An arginine near the start of a helix is the most distinctive residue of this site on a response regulator receiver domain-containing protein from Arcicella. Its side chain offers both a long hydrocarbon stem and a charged tip that donates hydrogen bonds.

The target sequence is MELKCVIIDDEPRASLILVNFANRLNDLIVLDTFDTLKGGFDYLKSINYEVDIVFLDVQLNKESSIEHLLKTGEDKMLNIVFTSAYRASLFQDKNVQYFDWLEKPIPYRKFEELINNFRNK

The starting design, a 64-residue minibinder, is MAERDRRLILEGTDEDGRPLRVTFTGPDDDDKGDFLDDFQRTSARIPASAISRASEEIEERRAA

This is the structural model for those sequences.
């Protein structure tokens, strides 16, 4: 089963890692990568949010992706996987919907497990 | 058939303002993700603020 994803992260190393992880799976297609919140969410709007997963960094260019979602409500239209140097418990009082949380550095096996869980949901 | 190497390249500027370019080489067929996991661990000593670009190259090794 082929899945489509988008990556939104301003750190080039992080985006390169996720693209390479996806390429190892062969059935997870990265549609595009973005280094700004505006660029990423403008793209998502342009495709009517028709993706399976969005890998979303918690903080891009000193902007909070969580605060963006609180303002727009776009989390209700997406399956978000947050990526962060911080654990999810630091953000548990925020009312944002997400599928999962990946704490950096992300081992390949954790990425693979997440995708398998997504397919079996 | 020639074996291929994958090079992951981090570029940017260090704290002294000097150009930084670091190359990590591994096999193209990293089916268990060990190279990418090692890349994350070894490159972690480079601060994210020093990195402005990350790229990859696939190179064929010359047959002996």
């Amino acid at each position: 089963m082929e899945l489509k994803c988008v990556i939104i992260d301003d750190e080039p190393r992080a985006s390169l890692i996720l693209v390479n992880f996806a390429n190892r799976l062969n059935d997870l297609i990265v549609l595009d990568t973005f280094d700004t919140l505006k660029g990423g969410f403008d793209y998502l709007k342009s495709i009517n949010y028709e993706v399976d997963i969005v890998f979303l960094d918690v903080q891009l260019n000193k902007e909070s992706s969580i605060e963006h979602l609180l303002k727009t409500g776009e989390d209700k239209m997406l399956n978000i996987v947050f990526t962060s140097a911080y654990r999810a418990s630091l953000f548990q009082d925020k009312n944002v919907q997400y599928f999962d949380w990946l704490e950096k550095p992300i081992p390949y096996r954790k990425f693979e497990e997440l995708i398998n869980n997504f397919r079996n949901k | 058939m020639a074996e291929r190497d994958r090079r992951l390249i981090l570029e940017g500027t260090d704290e002294d303002g000097r150009p930084l370019r670091v190359t990590f080489t591994g096999p193209d067929d990293d089916d268990k993700g060990d190279f990418l996991d090692d890349f994350q661990r070894t490159s972690a000593r480079i601060p994210a603020s020093a990195i402005s670009r990350a790229s990859e190259e696939i190179e064929e090794r010359r047959a002996a």

Every structure and binding outcome described here comes from computational prediction, and none from measurement.

That arginine is the target's Arg13. Its helix also presents the nonpolar Pro12, Leu16, Ile17 and Phe21 and the polar Asn20, Asn23 and Arg24, with the stretch from Pro105 to Tyr108 alongside. The binder meets this surface with a helix, two strands and connecting loops. All mutations are in the binder, and each variant is made from and compared with the current lead, initially the starting design.

Arg6Tyr/Asp30Gln is computed to be unfavorable. On the first strand, tyrosine keeps Arg6's hydrogen bond to the target's Asn20 and removes a positive charge near its Arg24, while the binder's Glu56 gains contact with target Leu16. However, the backbone hydrogen bond linking loop residue Asp30 to target Arg24 disappears. That loss may outweigh the gains, though the two mutations cannot be separated.

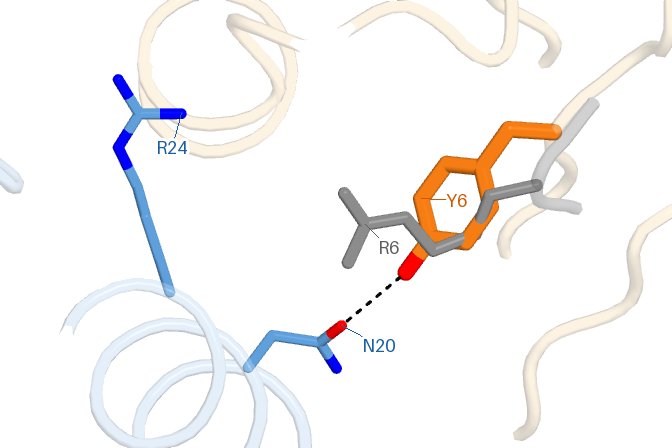
Arg6Tyr, with the old side chain in gray, the new one in orange, and target Asn20 and Arg24 in blue. Each close-up shows one of several predicted models, with close polar atoms joined by dashes; a bond that most other predictions lack is treated as absent in the text.

Asp37Ala/Gln40Glu is computed to be strongly unfavorable, and the binder can no longer be placed reliably. In the current lead, these helix residues hydrogen-bond to the target backbone, Asp37 at Tyr108 and Gln40 at Ile106. Alanine has no polar side chain, and glutamate replaces a neutral amide with a charged group that cannot donate a hydrogen bond. Either could be responsible.

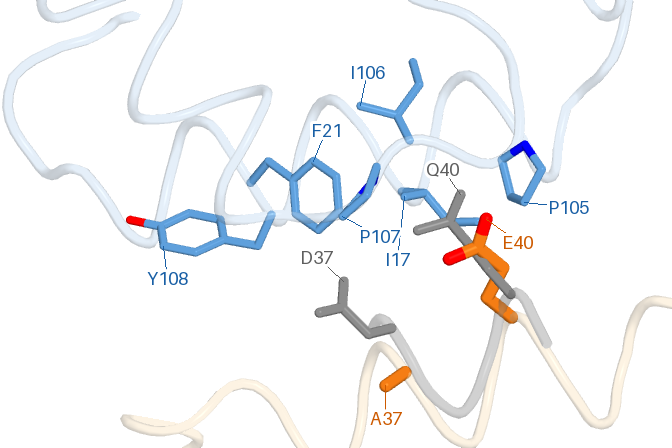
Asp37Ala/Gln40Glu beside target Ile17, Phe21 and Pro105 through Tyr108.

For Arg53Ile, the computed effect is neutral, and the current lead stays. Both side chains merely graze the target's Pro12 from the third strand, so there is probably little to gain or lose.

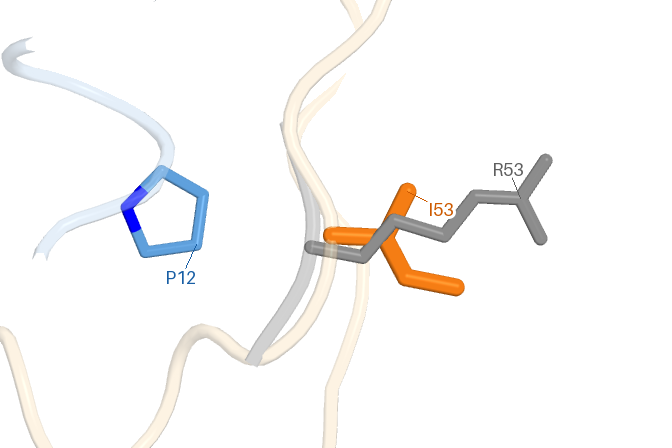
Arg53Ile near target Pro12.

Phe39Tyr is computed to be highly unfavorable. The binder's Phe39 reaches from the helix to lie against target Arg13 and Ile17, and with tyrosine no dependable binding mode emerges. The only addition is a hydroxyl, which suggests that this spot lacks the room or the hydrogen-bonding partner for one.

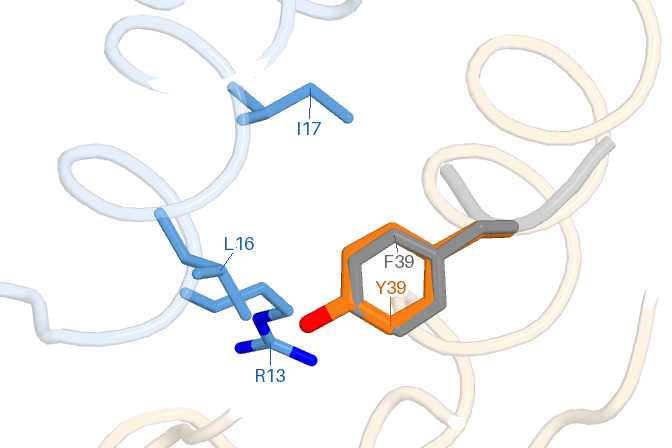
Phe39Tyr with target Arg13, Leu16 and Ile17.

Leu10Gln comes out as strongly unfavorable in the computation. Leu10, on the binder's first strand, rests against the target's Arg13, whereas the variant's placement is uncertain. A polar amide is plausibly a poor substitute for leucine beside the arginine's stem.

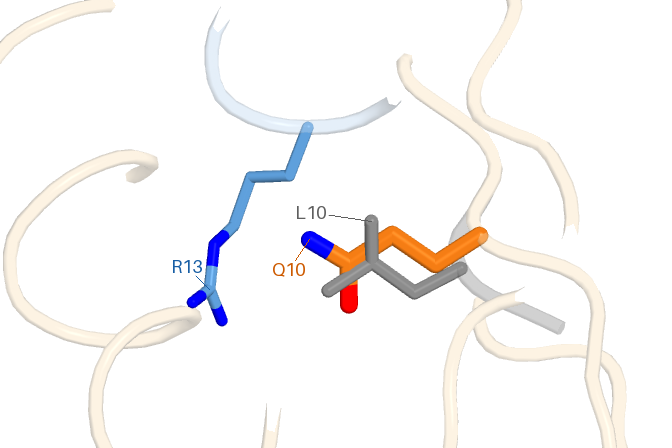
Leu10Gln next to target Arg13.

Together, Lys32Tyr/Ser55Tyr are computed to be very unfavorable. Lys32 on the binder's helix only brushes target Tyr108, as Ser55 on its third strand does target Leu16. The variant yields no trustworthy complex. The new rings might crowd the interface or disturb the fold, but such light contacts do not explain the result.

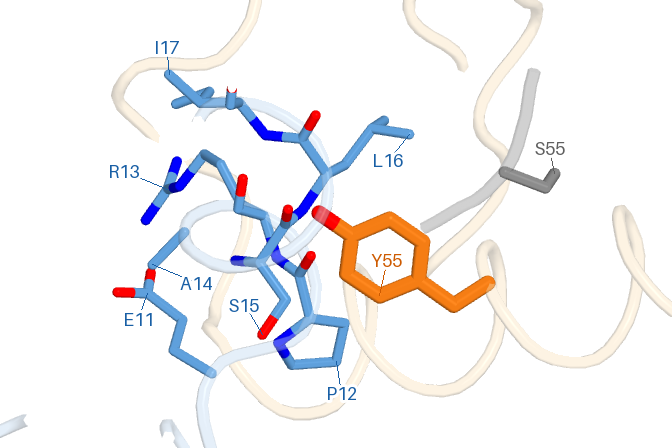
Ser55Tyr, with the variant laid onto the earlier design's pose, beside target Glu11 through Ile17.

Asp37Met is computed to make essentially no difference and is not kept. Methionine gives up the hydrogen bond to the target's Tyr108 backbone but lies against Pro105 as well as Pro107. Elsewhere, the binder's Asp30 and Leu36 gain packing with target Arg24 and Ile17 respectively, while its Ala48 leaves target Glu11. Added packing seems able to compensate for this hydrogen bond.

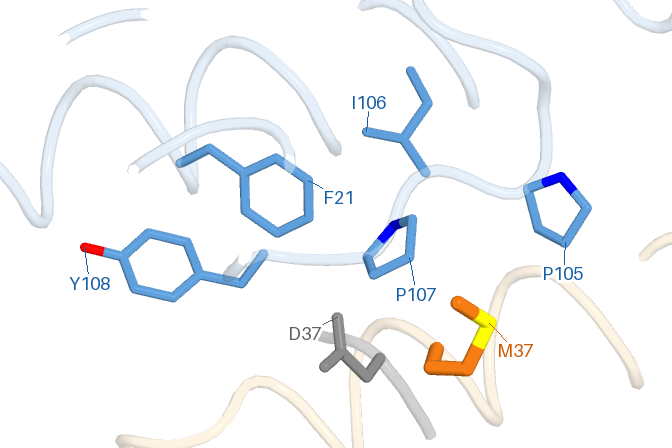
Asp37Met with target Phe21 and Pro105 through Tyr108.

Leu36Val is computed to be favorable, and this variant becomes the current lead. Leucine at this helix position touches the target's Asn20 and Phe21; valine keeps both and adds Ile17. The shorter, branched side chain may let the two helices settle together more snugly.

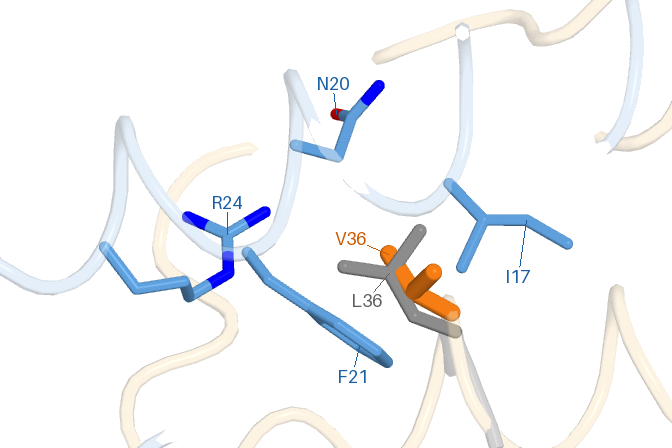
Leu36Val among target Ile17, Asn20, Phe21 and Arg24.

With Ile51Glu, the computed outcome is strongly unfavorable. In the current lead, this loop isoleucine covers the target's Pro12 and Arg13, and with glutamate the binder finds no well-defined position. An acid beside an arginine can look attractive, but the position appears to need nonpolar contact with the proline ring and arginine stem.

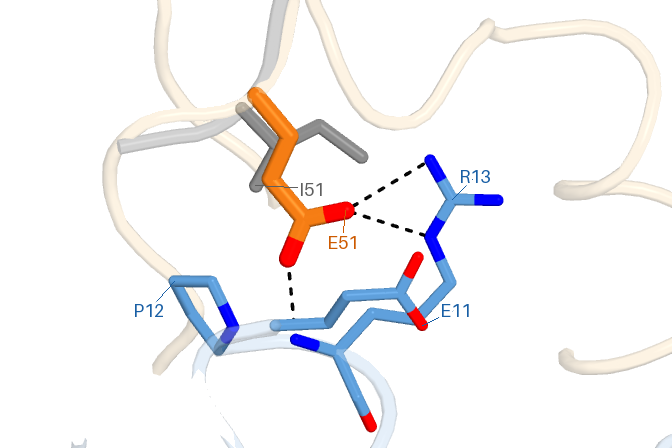
Ile51Glu beside target Glu11, Pro12 and Arg13.

Gly33Phe is computed to be unfavorable by a wide margin. The binder's Gly33 sits in the helix, just within reach of target Arg24 and Tyr108, and the variant cannot be positioned with confidence. Glycine may permit a close approach that a phenyl ring obstructs.

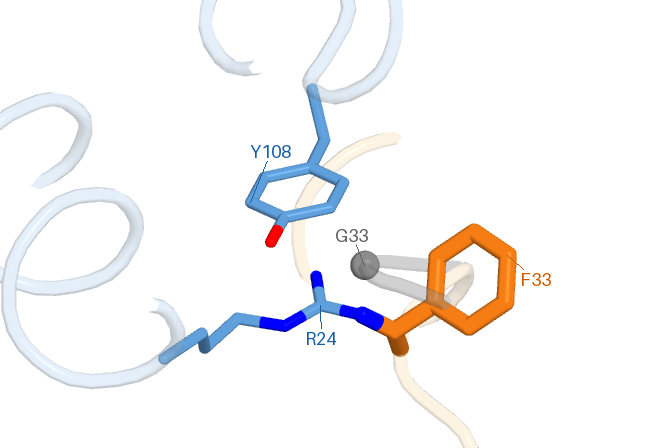
Gly33Phe near target Arg24 and Tyr108.

The pair Ile51Val/Ser52Pro is computed to be highly unfavorable. Where isoleucine nestles against the target's Pro12 and Arg13, valine only skims Arg13. Binder position 52 grazes Pro12 before and after. Lost packing is a likely contributor, although proline could also distort the third strand.

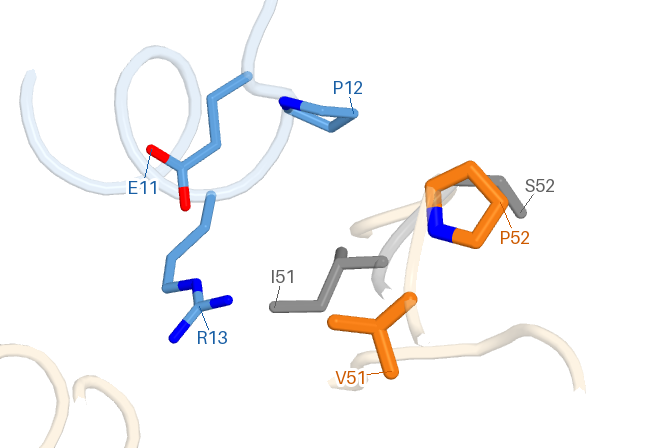
Ile51Val/Ser52Pro with target Glu11, Pro12 and Arg13.

Phe39Leu gives a strongly unfavorable computed result. In the current lead the ring spans target Arg13, Leu16 and Ile17, but leucine reaches only Ile17. Taken with the tyrosine variant, this suggests that the position needs both the breadth of a ring and a nonpolar edge.

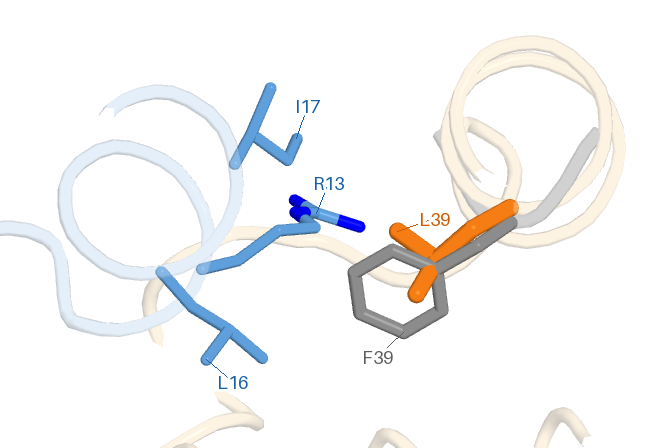
Phe39Leu against target Arg13, Leu16 and Ile17.

Asp30Tyr/Phe39Pro is computed to be very unfavorable, leaving no reliable model of the complex. Proline removes the ring that covers target Arg13, Leu16 and Ile17, and it tends to break helices. Tyrosine might also upset the loop's backbone hydrogen bond with target Arg24, but its share is unknown.

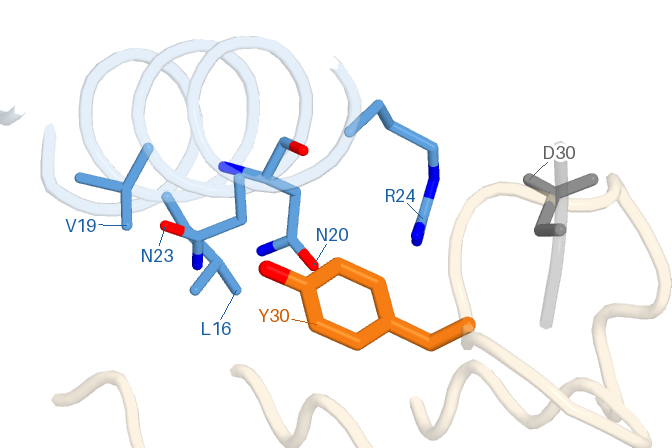
Asp30Tyr, with the variant laid onto the earlier design's pose, near target Asn20, Asn23 and Arg24.

For Glu56Thr the computed outcome is favorable, so it joins Leu36Val in the current lead. Both side chains hydrogen-bond from the third strand to the target's Asn20, so the contacts do not explain the gain. Threonine suits strands and is less flexible, which may make the same bond cheaper to form.

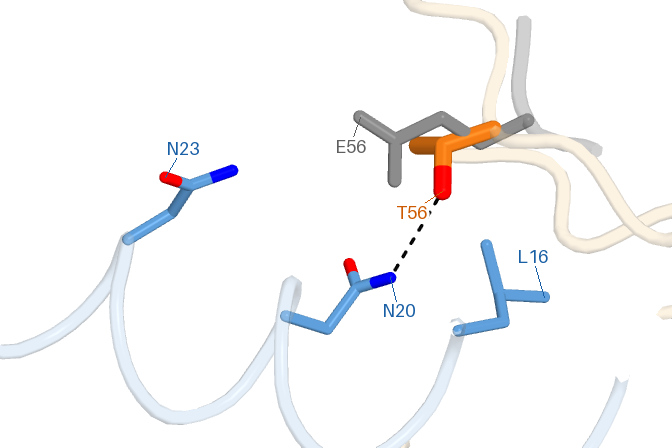
Glu56Thr with target Leu16, Asn20 and Asn23.

Val36Ile/Ile51Ala is computed to be unfavorable. Isoleucine at 36 meets the same target residues as valine, namely Ile17, Asn20 and Phe21, while alanine at 51 makes only glancing contact with Pro12 and Arg13. The binder's Ser43 gains a hydrogen bond to target Arg13, and its Gln40 loses packing with target Ile106. Thinner cover over the arginine is a plausible cause, though neither mutation is isolated.

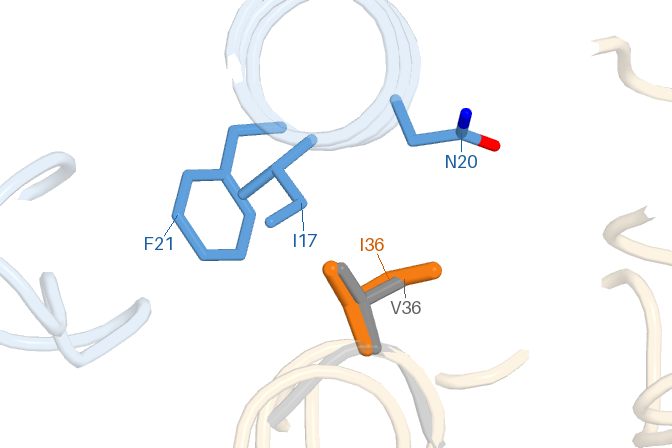
Val36Ile beside target Ile17, Asn20 and Phe21.

Gln40Glu/Ile46Trp is computed to be heavily unfavorable, with the binder's placement unresolved. Its Gln40 normally lies against target Ile17, Pro105 and Ile106 and hydrogen-bonds to the Ile106 backbone, while its Ile46 makes a backbone hydrogen bond with target Arg13. Glutamate at 40 again accompanies a large setback, perhaps by burying a charge, but the bulky tryptophan could equally be responsible.

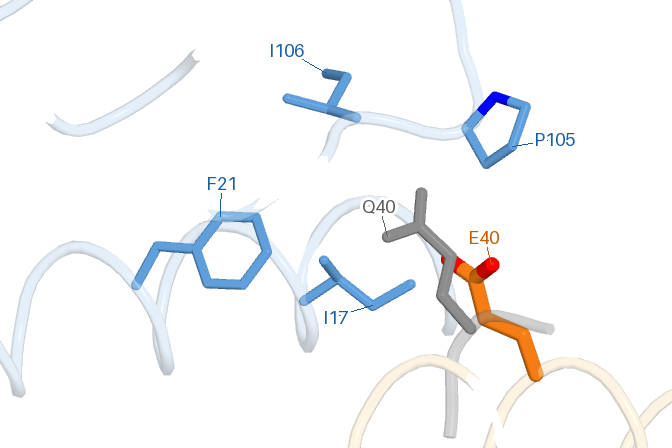
Gln40Glu among target Ile17, Phe21, Pro105 and Ile106.

Ile46Gln is computed to be strongly unfavorable and gives no convincing bound arrangement. This loop residue's link to target Arg13 is a backbone hydrogen bond, which glutamine could in principle retain. The isoleucine side chain may therefore help hold the binder's loop in shape.

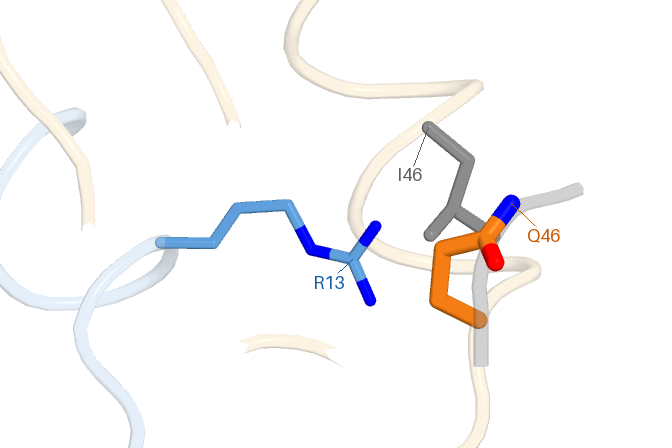
Ile46Gln, with the variant laid onto the earlier design's pose, next to target Arg13.

Lys32Leu/Glu59Val is computed to be favorable, and both mutations enter the current lead. Lys32 only brushes the target's Arg24 and Tyr108, whereas leucine settles against Asn23 and Arg24. The binder's Asp37 gains packing with target Tyr108, and its Gln40 loses packing with target Ile106. Position 59, on the third strand, has no persistent target contact either way. Replacing a positive charge beside an arginine with a nonpolar group is an appealing explanation, but valine could also help by steadying the strand.

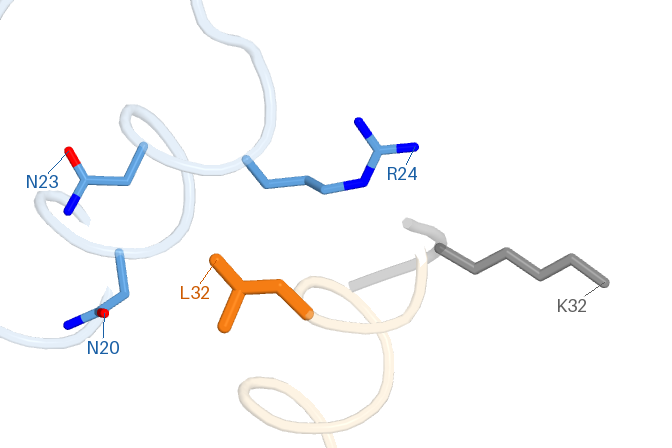
Lys32Leu, with the old binder laid onto the new pose, beside target Asn20, Asn23 and Arg24.

The best design overall carries Lys32Leu/Leu36Val/Glu56Thr/Glu59Val. It is computed to be far more favorable than the start, and its interface is predicted with confidence.

Its sequence is MAERDRRLILEGTDEDGRPLRVTFTGPDDDDLGDFVDDFQRTSARIPASAISRASTEIVERRAA

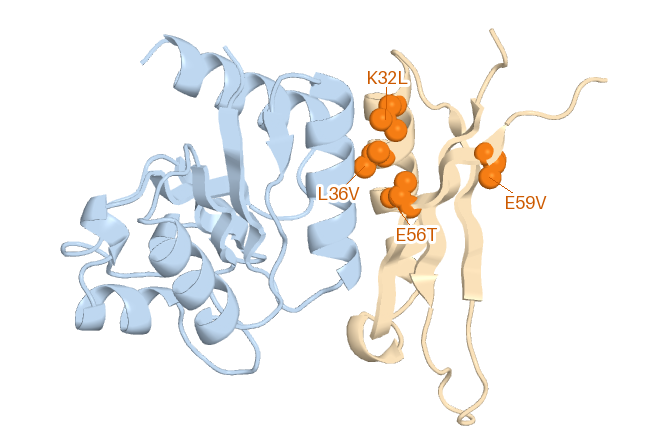
The whole final complex, with the target pale blue, the binder pale orange, and side chains that differ from the start as orange spheres.

The predictions favor a binder that surrounds the target's Arg13 with nonpolar side chains, here Leu10, Phe39 and Ile51, and secures it through backbone hydrogen bonds involving binder Ser43 and Ile46. Phenylalanine is preferred at 39, where it also covers target Leu16 and Ile17, and isoleucine at 46 and 51. Further along, they favor a compact valine at 36 against target Ile17 and Phe21, and threonine at 56 bonded to target Asn20. Leucine at 32, beside target Asn23 and Arg24, is favored in combination with valine at 59. Glutamine at 40 and aspartate at 30 seem worth keeping for their hydrogen bonds to target Ile106 and Arg24, although both are changed only in pairs. Position 37 accepts aspartate or methionine, and 53 arginine or isoleucine.

The predictions disfavor added polarity at binder positions 10, 39, 46 and 51, a smaller side chain at 39 and probably at 51, and a bulky ring in place of Gly33.